The target is a DUF3572 domain-containing protein from Alphaproteobacteria.

Target sequence: MKAEQAETIALQAIAYIGANEYALNALMSQSGMGPDDLRENLTDPAFLAGIMDFLLADEGNLLAFCEEINCQPELIVSARRALPGAENLWDG

Starting antibody Fv, numbered sequentially along its heavy (H:) and light (L:) chains, with unprefixed residues below belonging to the target: VH: EVQLVQSGAEVKKPGSSVKVSCKASGYTFTKSTINWVRQAPGQGLEWMGEIIVLVLVTFYAQKFQGRVTITADKSTSTAYMELSSLRSEDTAVYYCARSPQKKKDRYAMDYWGQGTTVTVSS VL: DIQMTQSPSSLSASVGDRVTITCRISENIGNRFAWYQQKPGKAPKLLIYAADKLADGVPSRFSGSGSGTDFTLTISSLQPEDFATYYCQHTYGDEYTFGQGTKLEIK

Here is the predicted structure of the unmutated complex.
């Protein structure tokens, strides 16, 4: 998967999370993120990687998102690998 | 260059709703946040909420939570604000205002629409 | 809740005067701060963003200063076209807040 496609999927994930009050609250509380991070960091690939990590860590949100965009979870894993810090998942 | 053109003045009865449009031109609409700000006669400016256009995520001032809905249509470069359960206190000029979508420290309302007068009277 | 107090509420000055308007914030907001000018019947116009950066097309007699909790707008040599109401605004956190406004009258 190309980085540009992965970034697009991550932006779609943010739109899903932002439309779901429980998911948005969970993202902000678990990551320490505030509204300013969403206002300012939407073009930062490292920020987008963190969004994908949040999504991949919560099966309920992952499956609901995949249903919304008509994809399989494997696509989300592929998108995460195309974003910064994927090699750290292997090391950790 | 950059323009925000709002829909025309409205006269409404208490209890009804109003929907104001804001058509953007002269820049990439998805690279912005659209804010809604109102000003009652003789009063100051009051922020109502925003939409981050790229992802269509909204944030609302607590005072308006539950009564305001902000939306955007990327295909027409148009943002909308709908205020429900109108009261006489909602009589104001309603502005849309752009903030550029930029990494850090540049968040300010640099271009404003002309304003839309909404009058709520029985 | 972030509290914001703009002062003075009104001010009279002569052409050529140096004018200072202040805004105090209950929390440290860094430089997430802006100043606007509004003339009667017109939309607000951005003067200063990021506390001290001059917006495009704004005359150099306008300047902003401060960080954290205390912010100042200065007009170094007041001109007749500077008759307006001035608003401060923070752009930090969950909600944005405007100051109450300062009405500047020129004698």
């Amino acid at each position: 998967m190309k980085a540009e496609q992965a970034e697009t999927i991550a932006l779609q994930a943010i739109a899903y999370i932002g439309a779901n009050e429980y998911a948005l609250n969970a993202l902000m509380s678990q990551s320490g993120m505030g509204p300013d991070d969403l206002r300012e960091n939407l073009t930062d690939p490292a920020f987008l990687a963190g969004i994908m990590d949040f999504l991949l860590a919560d099966e309920g949100n992952l499956l609901a998102f995949c249903e919304e965009i008509n994809c399989q979870p494997e696509l989300i894993v592929s998108a995460r690998r195309a974003l910064p810090g994927a090699e750290n998942l292997w090391d950790g | 260059e950059v323009q925000l053109v709002q829909s025309g003045a409205e006269v409404k009865k208490p209890g009804s709703s109003v929907k104001v449009s804001c058509k953007a031109s002269g820049y990439t609409f998805t690279k912005s946040t659209i804010n809604w700000v109102r000003q009652a006669p003789g009063q100051g400016l009051e922020w109502m909420g925003e939409i981050i256009v790229l992802v269509l995520v909204t944030f609302y001032a607590q005072k308006f939570q539950g009564r305001v809905t902000i939306t955007a249509d990327k295909s027409t470069s148009t943002a909308y604000m709908e205020l429900s359960s109108l009261r006489s206190e909602d009589t104001a000029v309603y502005y849309c205002a752009r903030s550029p979508q930029k990494k850090k420290d540049r968040y300010a309302m640099d271009y404003w629409g002309q304003g839309t007068t909404v009058t709520v009277s029985s | 809740d972030i509290q914001m107090t703009q002062s003075p509420s009104s001010l009279s000055a002569s052409v050529g005067d140096r004018v200072t308007i202040t805004c105090r914030i209950s929390e440290n907001i860094g430089n997430r701060f802006a100043w606007y000018q509004q003339k009667p019947g017109k939309a607000p116009k951005l003067l200063i963003y990021a506390a001290d950066k001059l917006a495009d097309g704004v005359p150099s007699r306008f300047s902003g200063s401060g960080s954290g909790t205390d912010f100042t707008l200065t007009i170094s040599s007041l001109q007749p076209e500077d008759f307006a109401t001035y608003y401060c605004q923070h752009t930090y956190g969950d909600e944005y807040t405007f100051g109450q406004g300062t009405k500047l009258e020129i004698k």

All structures and effects on binding described here are computed by a model, and none is measured.

## Mutant 1

H:L54 in CDR-H2 rests against the target's L11 and L42. What does H:L54W do?

Prediction: Computed binding goes down sharply, and the model finds no reliable pose. Tryptophan is probably too bulky to fit beside these leucines.

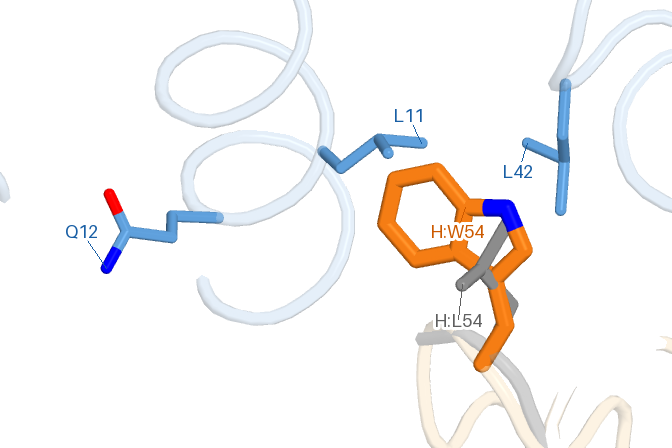
H:L54W is overlaid on the earlier pose near L11, Q12 and L42, with the old side chain gray, the new one orange and target residues blue. Each close-up shows one of several predicted models, with close polar atoms joined by dashes; the text counts only contacts that most of the models share.

## Mutant 2

H:F59 in CDR-H2 lies against M28, P35 and L38. How does H:F59Y fare?

Prediction: Computed binding goes far down, with no dependable placement of the antibody. Tyrosine adds only a hydroxyl, but this nonpolar patch may offer it neither room nor a hydrogen-bond partner.

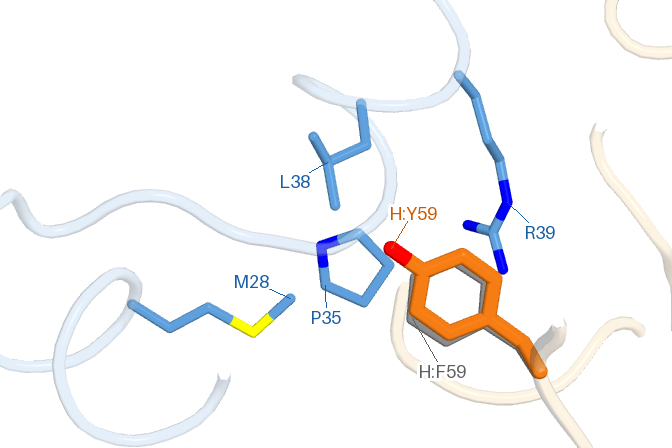
H:F59Y is overlaid on the earlier pose near M28, P35, L38 and R39.

## Mutant 3

H:E50 in CDR-H2 sits against R39 and forms a salt bridge with it. What follows from H:E50Q?

Prediction: Computed binding goes down steeply, and the pose becomes uncertain. Glutamine keeps roughly the shape of glutamate without its charge, which suggests that pairing with the positive R39 is what matters.

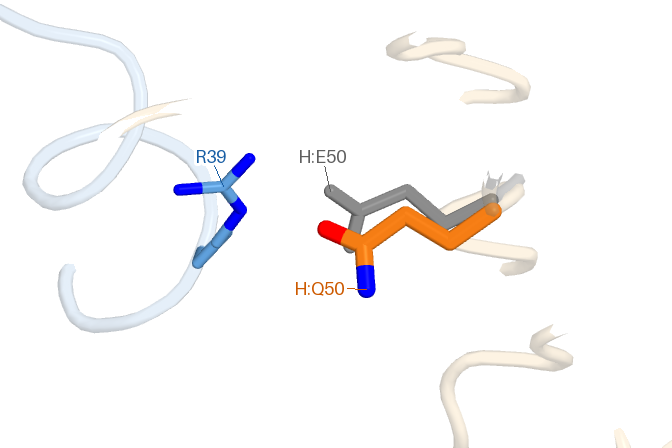
H:E50Q is overlaid on the earlier pose beside R39.

## Mutant 4

H:I52 in CDR-H2 contacts L38 and R39. What is the effect of H:I52R?

Prediction: Computed binding goes down a long way, and no convincing complex emerges. A long, positive side chain likely crowds this spot and may also repel R39.

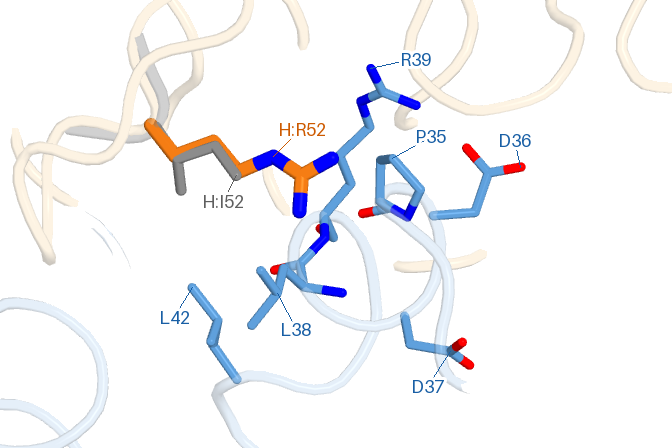
H:I52R is overlaid on the earlier pose near P35, D36, L38, R39 and L42.

## Mutant 5

H:L54 touches L11 and L42. What happens with H:L54E?

Prediction: Computed binding goes up, and this mutant becomes the parent sequence, the design on which later mutations are made. H:E54 keeps the contact with L11 but not L42, and H:Q101 loses its hydrogen bond to the R39 backbone. These contacts do not explain the gain. The position may be partly exposed, letting glutamate lean on L11 while its charge stays in water.

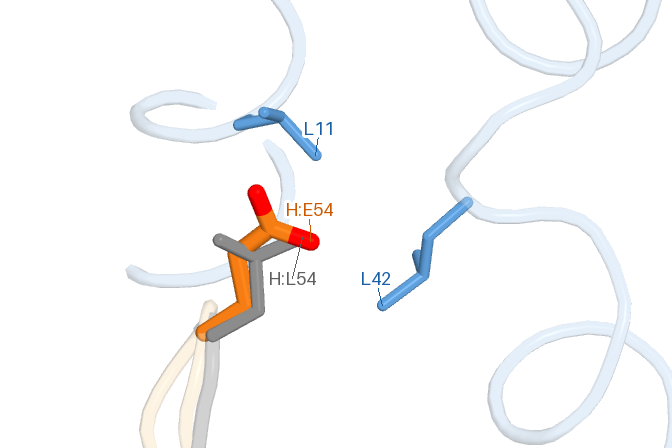
H:L54E is shown with L11 and L42.

## Mutant 6

H:V55 in CDR-H2 nestles among L11, I14, A15 and L42 in the starting design. How does H:V55W turn out?

Prediction: Computed binding goes down heavily, leaving no trustworthy pose. Valine seems to fill a shallow hydrophobic hollow that cannot take tryptophan's double ring.

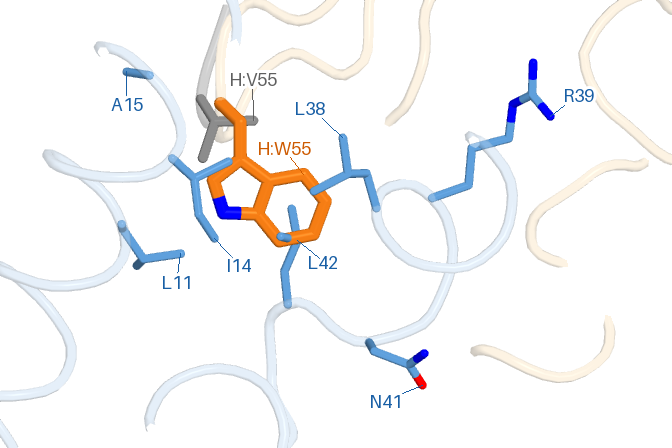
H:V55W is overlaid on the earlier pose near L11, I14, A15, L38 and L42.

## Mutant 7

H:S99 in CDR-H3 makes no consistent contact with the target. What does H:S99R do?

Prediction: Computed binding goes up, so the mutation joins H:L54E in the parent sequence. H:R99 lies against R39, bringing two positive charges close together, while L:D94 loses a contact with P35. Arginines can stack despite their charge, and nearby acidic residues such as H:E50 and the target's E40 may offset the repulsion.

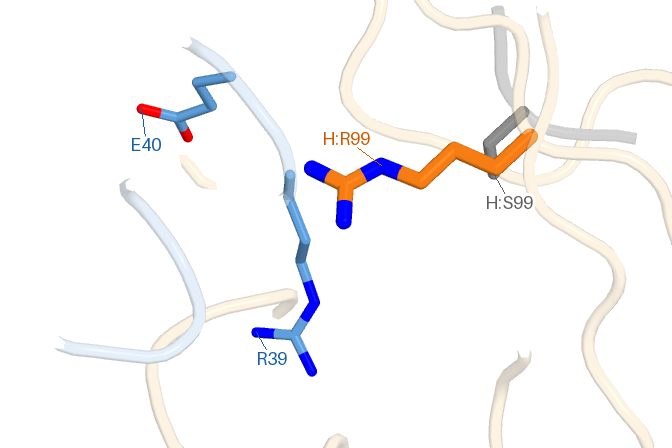
H:S99R is shown with R39 and E40.

## Mutant 8

H:Q101 in CDR-H3 now only grazes R39 and L42. What comes of H:Q101D?

Prediction: Computed binding goes down, and the parent sequence stands. H:D101 has no lasting contact with the target. Aspartate may be too short to reach, and it lacks the amide that lets glutamine donate a hydrogen bond to the backbone.

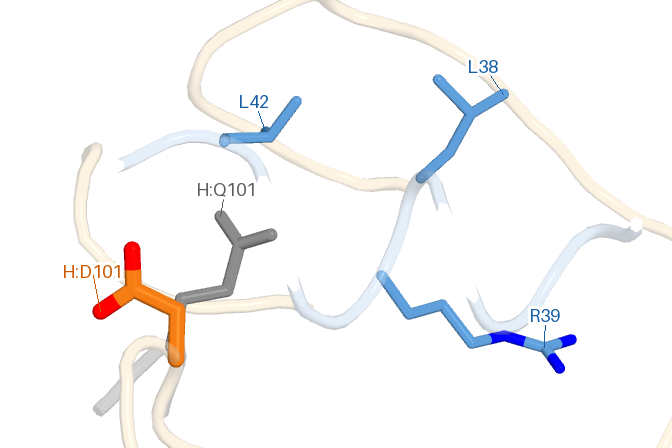
H:Q101D is shown with L38, R39 and L42.

## Mutant 9

H:E54 contacts L11. With H:R99 in place, what is the effect of the reversion H:E54L?

Prediction: Computed binding goes down sharply. Leucine again touches both L11 and L42, so extra hydrophobic contact does not account for the result. Glutamate is favored over leucine in both backgrounds, though the contacts leave the reason unclear.

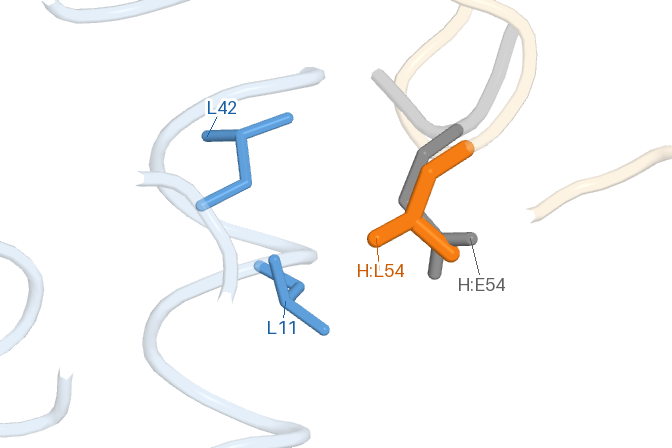
H:E54L is shown with L11 and L42.

## Mutant 10

L:Y96 in CDR-L3 lies against R39 and hydrogen-bonds to it. How does L:Y96T fare?

Prediction: Computed binding goes far down, and the model cannot settle on a pose. Threonine also has a hydroxyl, but is probably too short to deliver it to R39, and it offers no ring for the arginine to rest on.

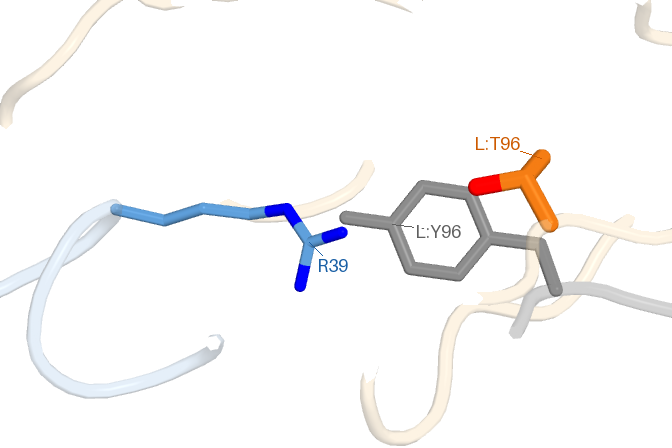
L:Y96T is overlaid on the earlier pose beside R39.

## Mutant 11

H:T33 in CDR-H1 has no stable contact with the target. What happens with H:T33I?

Prediction: Computed binding goes up, and the parent sequence now carries H:T33I/H:L54E/H:S99R. H:I33 reaches R39, while L:R32 stops packing against D36. Isoleucine keeps threonine's branched shape but is longer and nonpolar, so it plausibly fills a gap alongside the arginine.

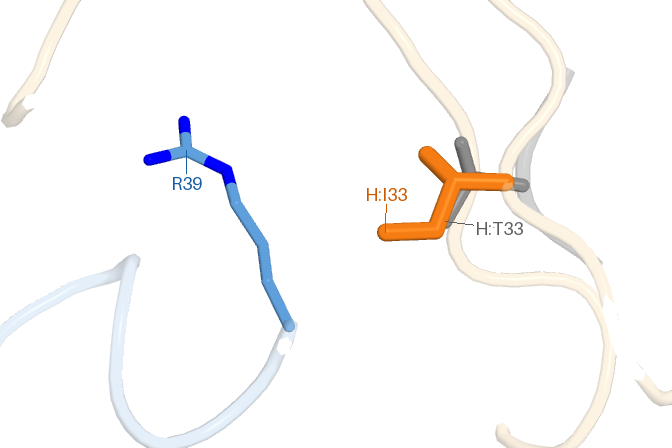
H:T33I is shown with R39.

## Mutant 12

H:K102 in CDR-H3 touches T43, in a target loop. What follows from H:K102R?

Prediction: Computed binding holds about level, and the parent sequence keeps lysine. H:R102 touches T43 too, suggesting that either long, positive side chain can supply this contact.

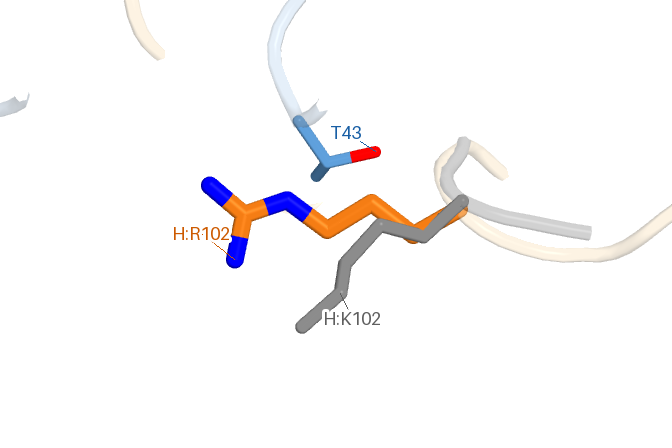
H:K102R is shown with T43.

## Mutant 13

H:K102 rests against T43. What does H:K102Q do?

Prediction: Computed binding is essentially unchanged, and the mutation is not kept. H:Q102 retains the T43 contact. Elsewhere, H:E54 gains contact with L42 and H:Q101 hydrogen-bonds to the L38 backbone, without net benefit. Positive charge appears dispensable at this position.

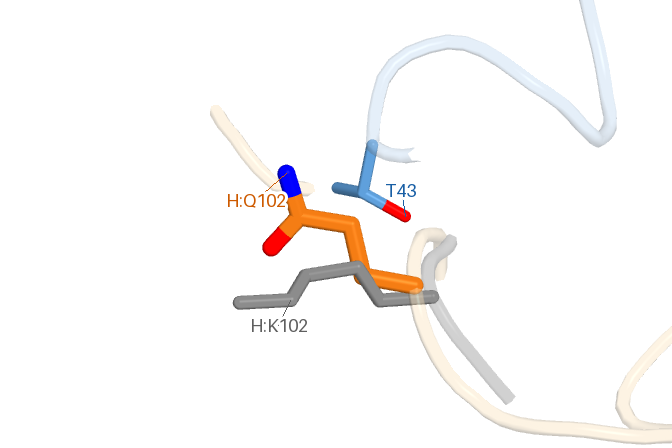
H:K102Q is shown with T43.

## Mutant 14

In the current parent sequence, H:R99 lies against the like-charged R39 and also forms a salt bridge with E40. How does H:R99A turn out?

Prediction: Computed binding goes down steeply. H:A99 makes no consistent target contact, and H:K102 loses T43. H:Y107 gains contact with R39 and L:R32 a salt bridge with D36, but these do not compensate. Like serine, alanine seems too short for a position from which arginine reaches both R39 and E40.

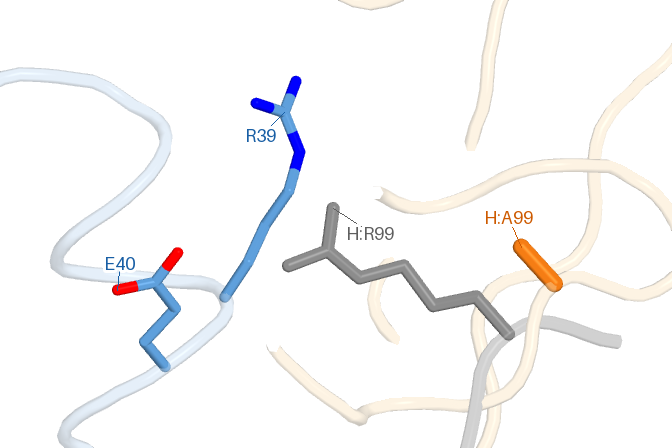
H:R99A is shown with R39 and E40.

## Mutant 15

H:Q101 hydrogen-bonds to the R39 backbone in the current parent sequence. What comes of H:Q101F?

Prediction: Computed binding goes down. H:F101 lies against L42 but cannot make the side-chain hydrogen bond. Together with the aspartate mutant, this suggests a preference for a neutral hydrogen-bond donor, although that bond comes and goes between designs.

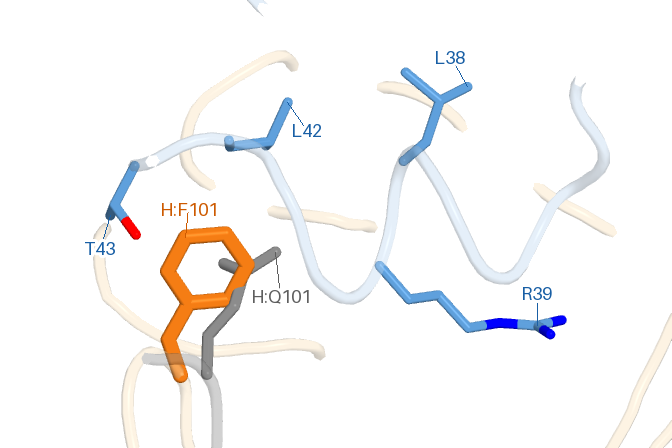
H:Q101F is shown with L38, R39, L42 and T43.

## Mutant 16

H:I52 sits against L38 and R39. What is the effect of H:I52W?

Prediction: Computed binding goes down greatly, with no credible pose. Neutral tryptophan fares poorly just as positive arginine does, so limited space is the likeliest shared cause.

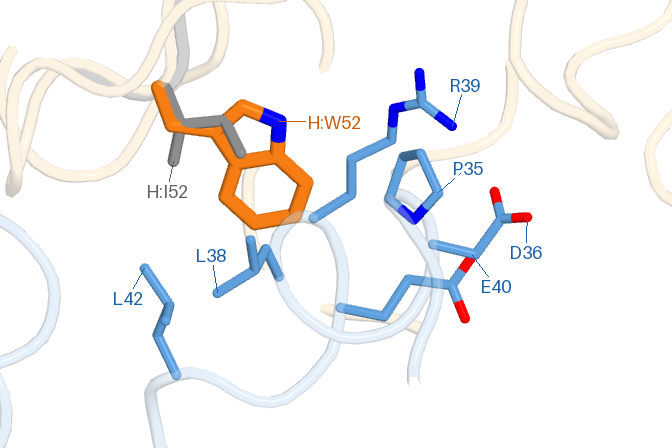
H:I52W is overlaid on the earlier pose near P35, D36, L38, R39, E40 and L42.

## What the target wants

The best design overall is H:T33I/H:L54E/H:S99R. Its computed binding is far above that of the starting design, and its interface is modelled with confidence.

Final sequence: VH: EVQLVQSGAEVKKPGSSVKVSCKASGYTFTKSIINWVRQAPGQGLEWMGEIIVEVLVTFYAQKFQGRVTITADKSTSTAYMELSSLRSEDTAVYYCARRPQKKKDRYAMDYWGQGTTVTVSS VL: DIQMTQSPSSLSASVGDRVTITCRISENIGNRFAWYQQKPGKAPKLLIYAADKLADGVPSRFSGSGSGTDFTLTISSLQPEDFATYYCQHTYGDEYTFGQGTKLEIK

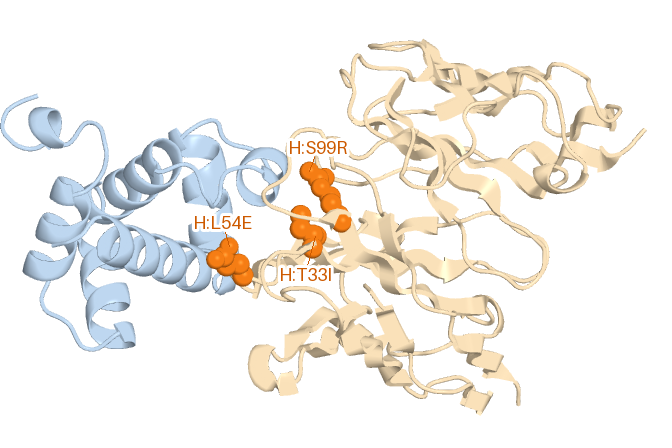
The whole final complex is shown with the target pale blue, the binder pale orange and the side chains that differ from the start as orange spheres.

The predictions favor a binder that surrounds the helical residue R39. That takes a negative charge at H:E50, a ring bearing a hydroxyl at L:Y96, and compact nonpolar side chains at H:I33 and H:I52. A long, positive H:R99 lies against R39 and pairs with E40. Glutamine is the preferred residue tried at H:101, where it can hydrogen-bond to the R39 backbone. In supporting contacts not tested by mutation, L:R32 pairs with E40, H:Y107 rests on it, and the L:G93 backbone hydrogen-bonds to D36 and R39.

The neighboring hydrophobic surface favors a close fit, with small H:V55 against I14, A15 and L42, and the plain ring of H:F59 against M28, P35 and L38. Beside L11, glutamate at H:54 is predicted to do better than leucine. H:102 is tolerant, with lysine, arginine and glutamine serving about equally against T43.

The predictions argue against tryptophan at H:52, H:54 or H:55, arginine at H:52, a hydroxyl on H:F59, and aspartate or phenylalanine at H:101. They also disfavor neutralizing H:E50 or shortening H:R99 or L:Y96, each of which is modelled to cost much of what holds the antibody around R39.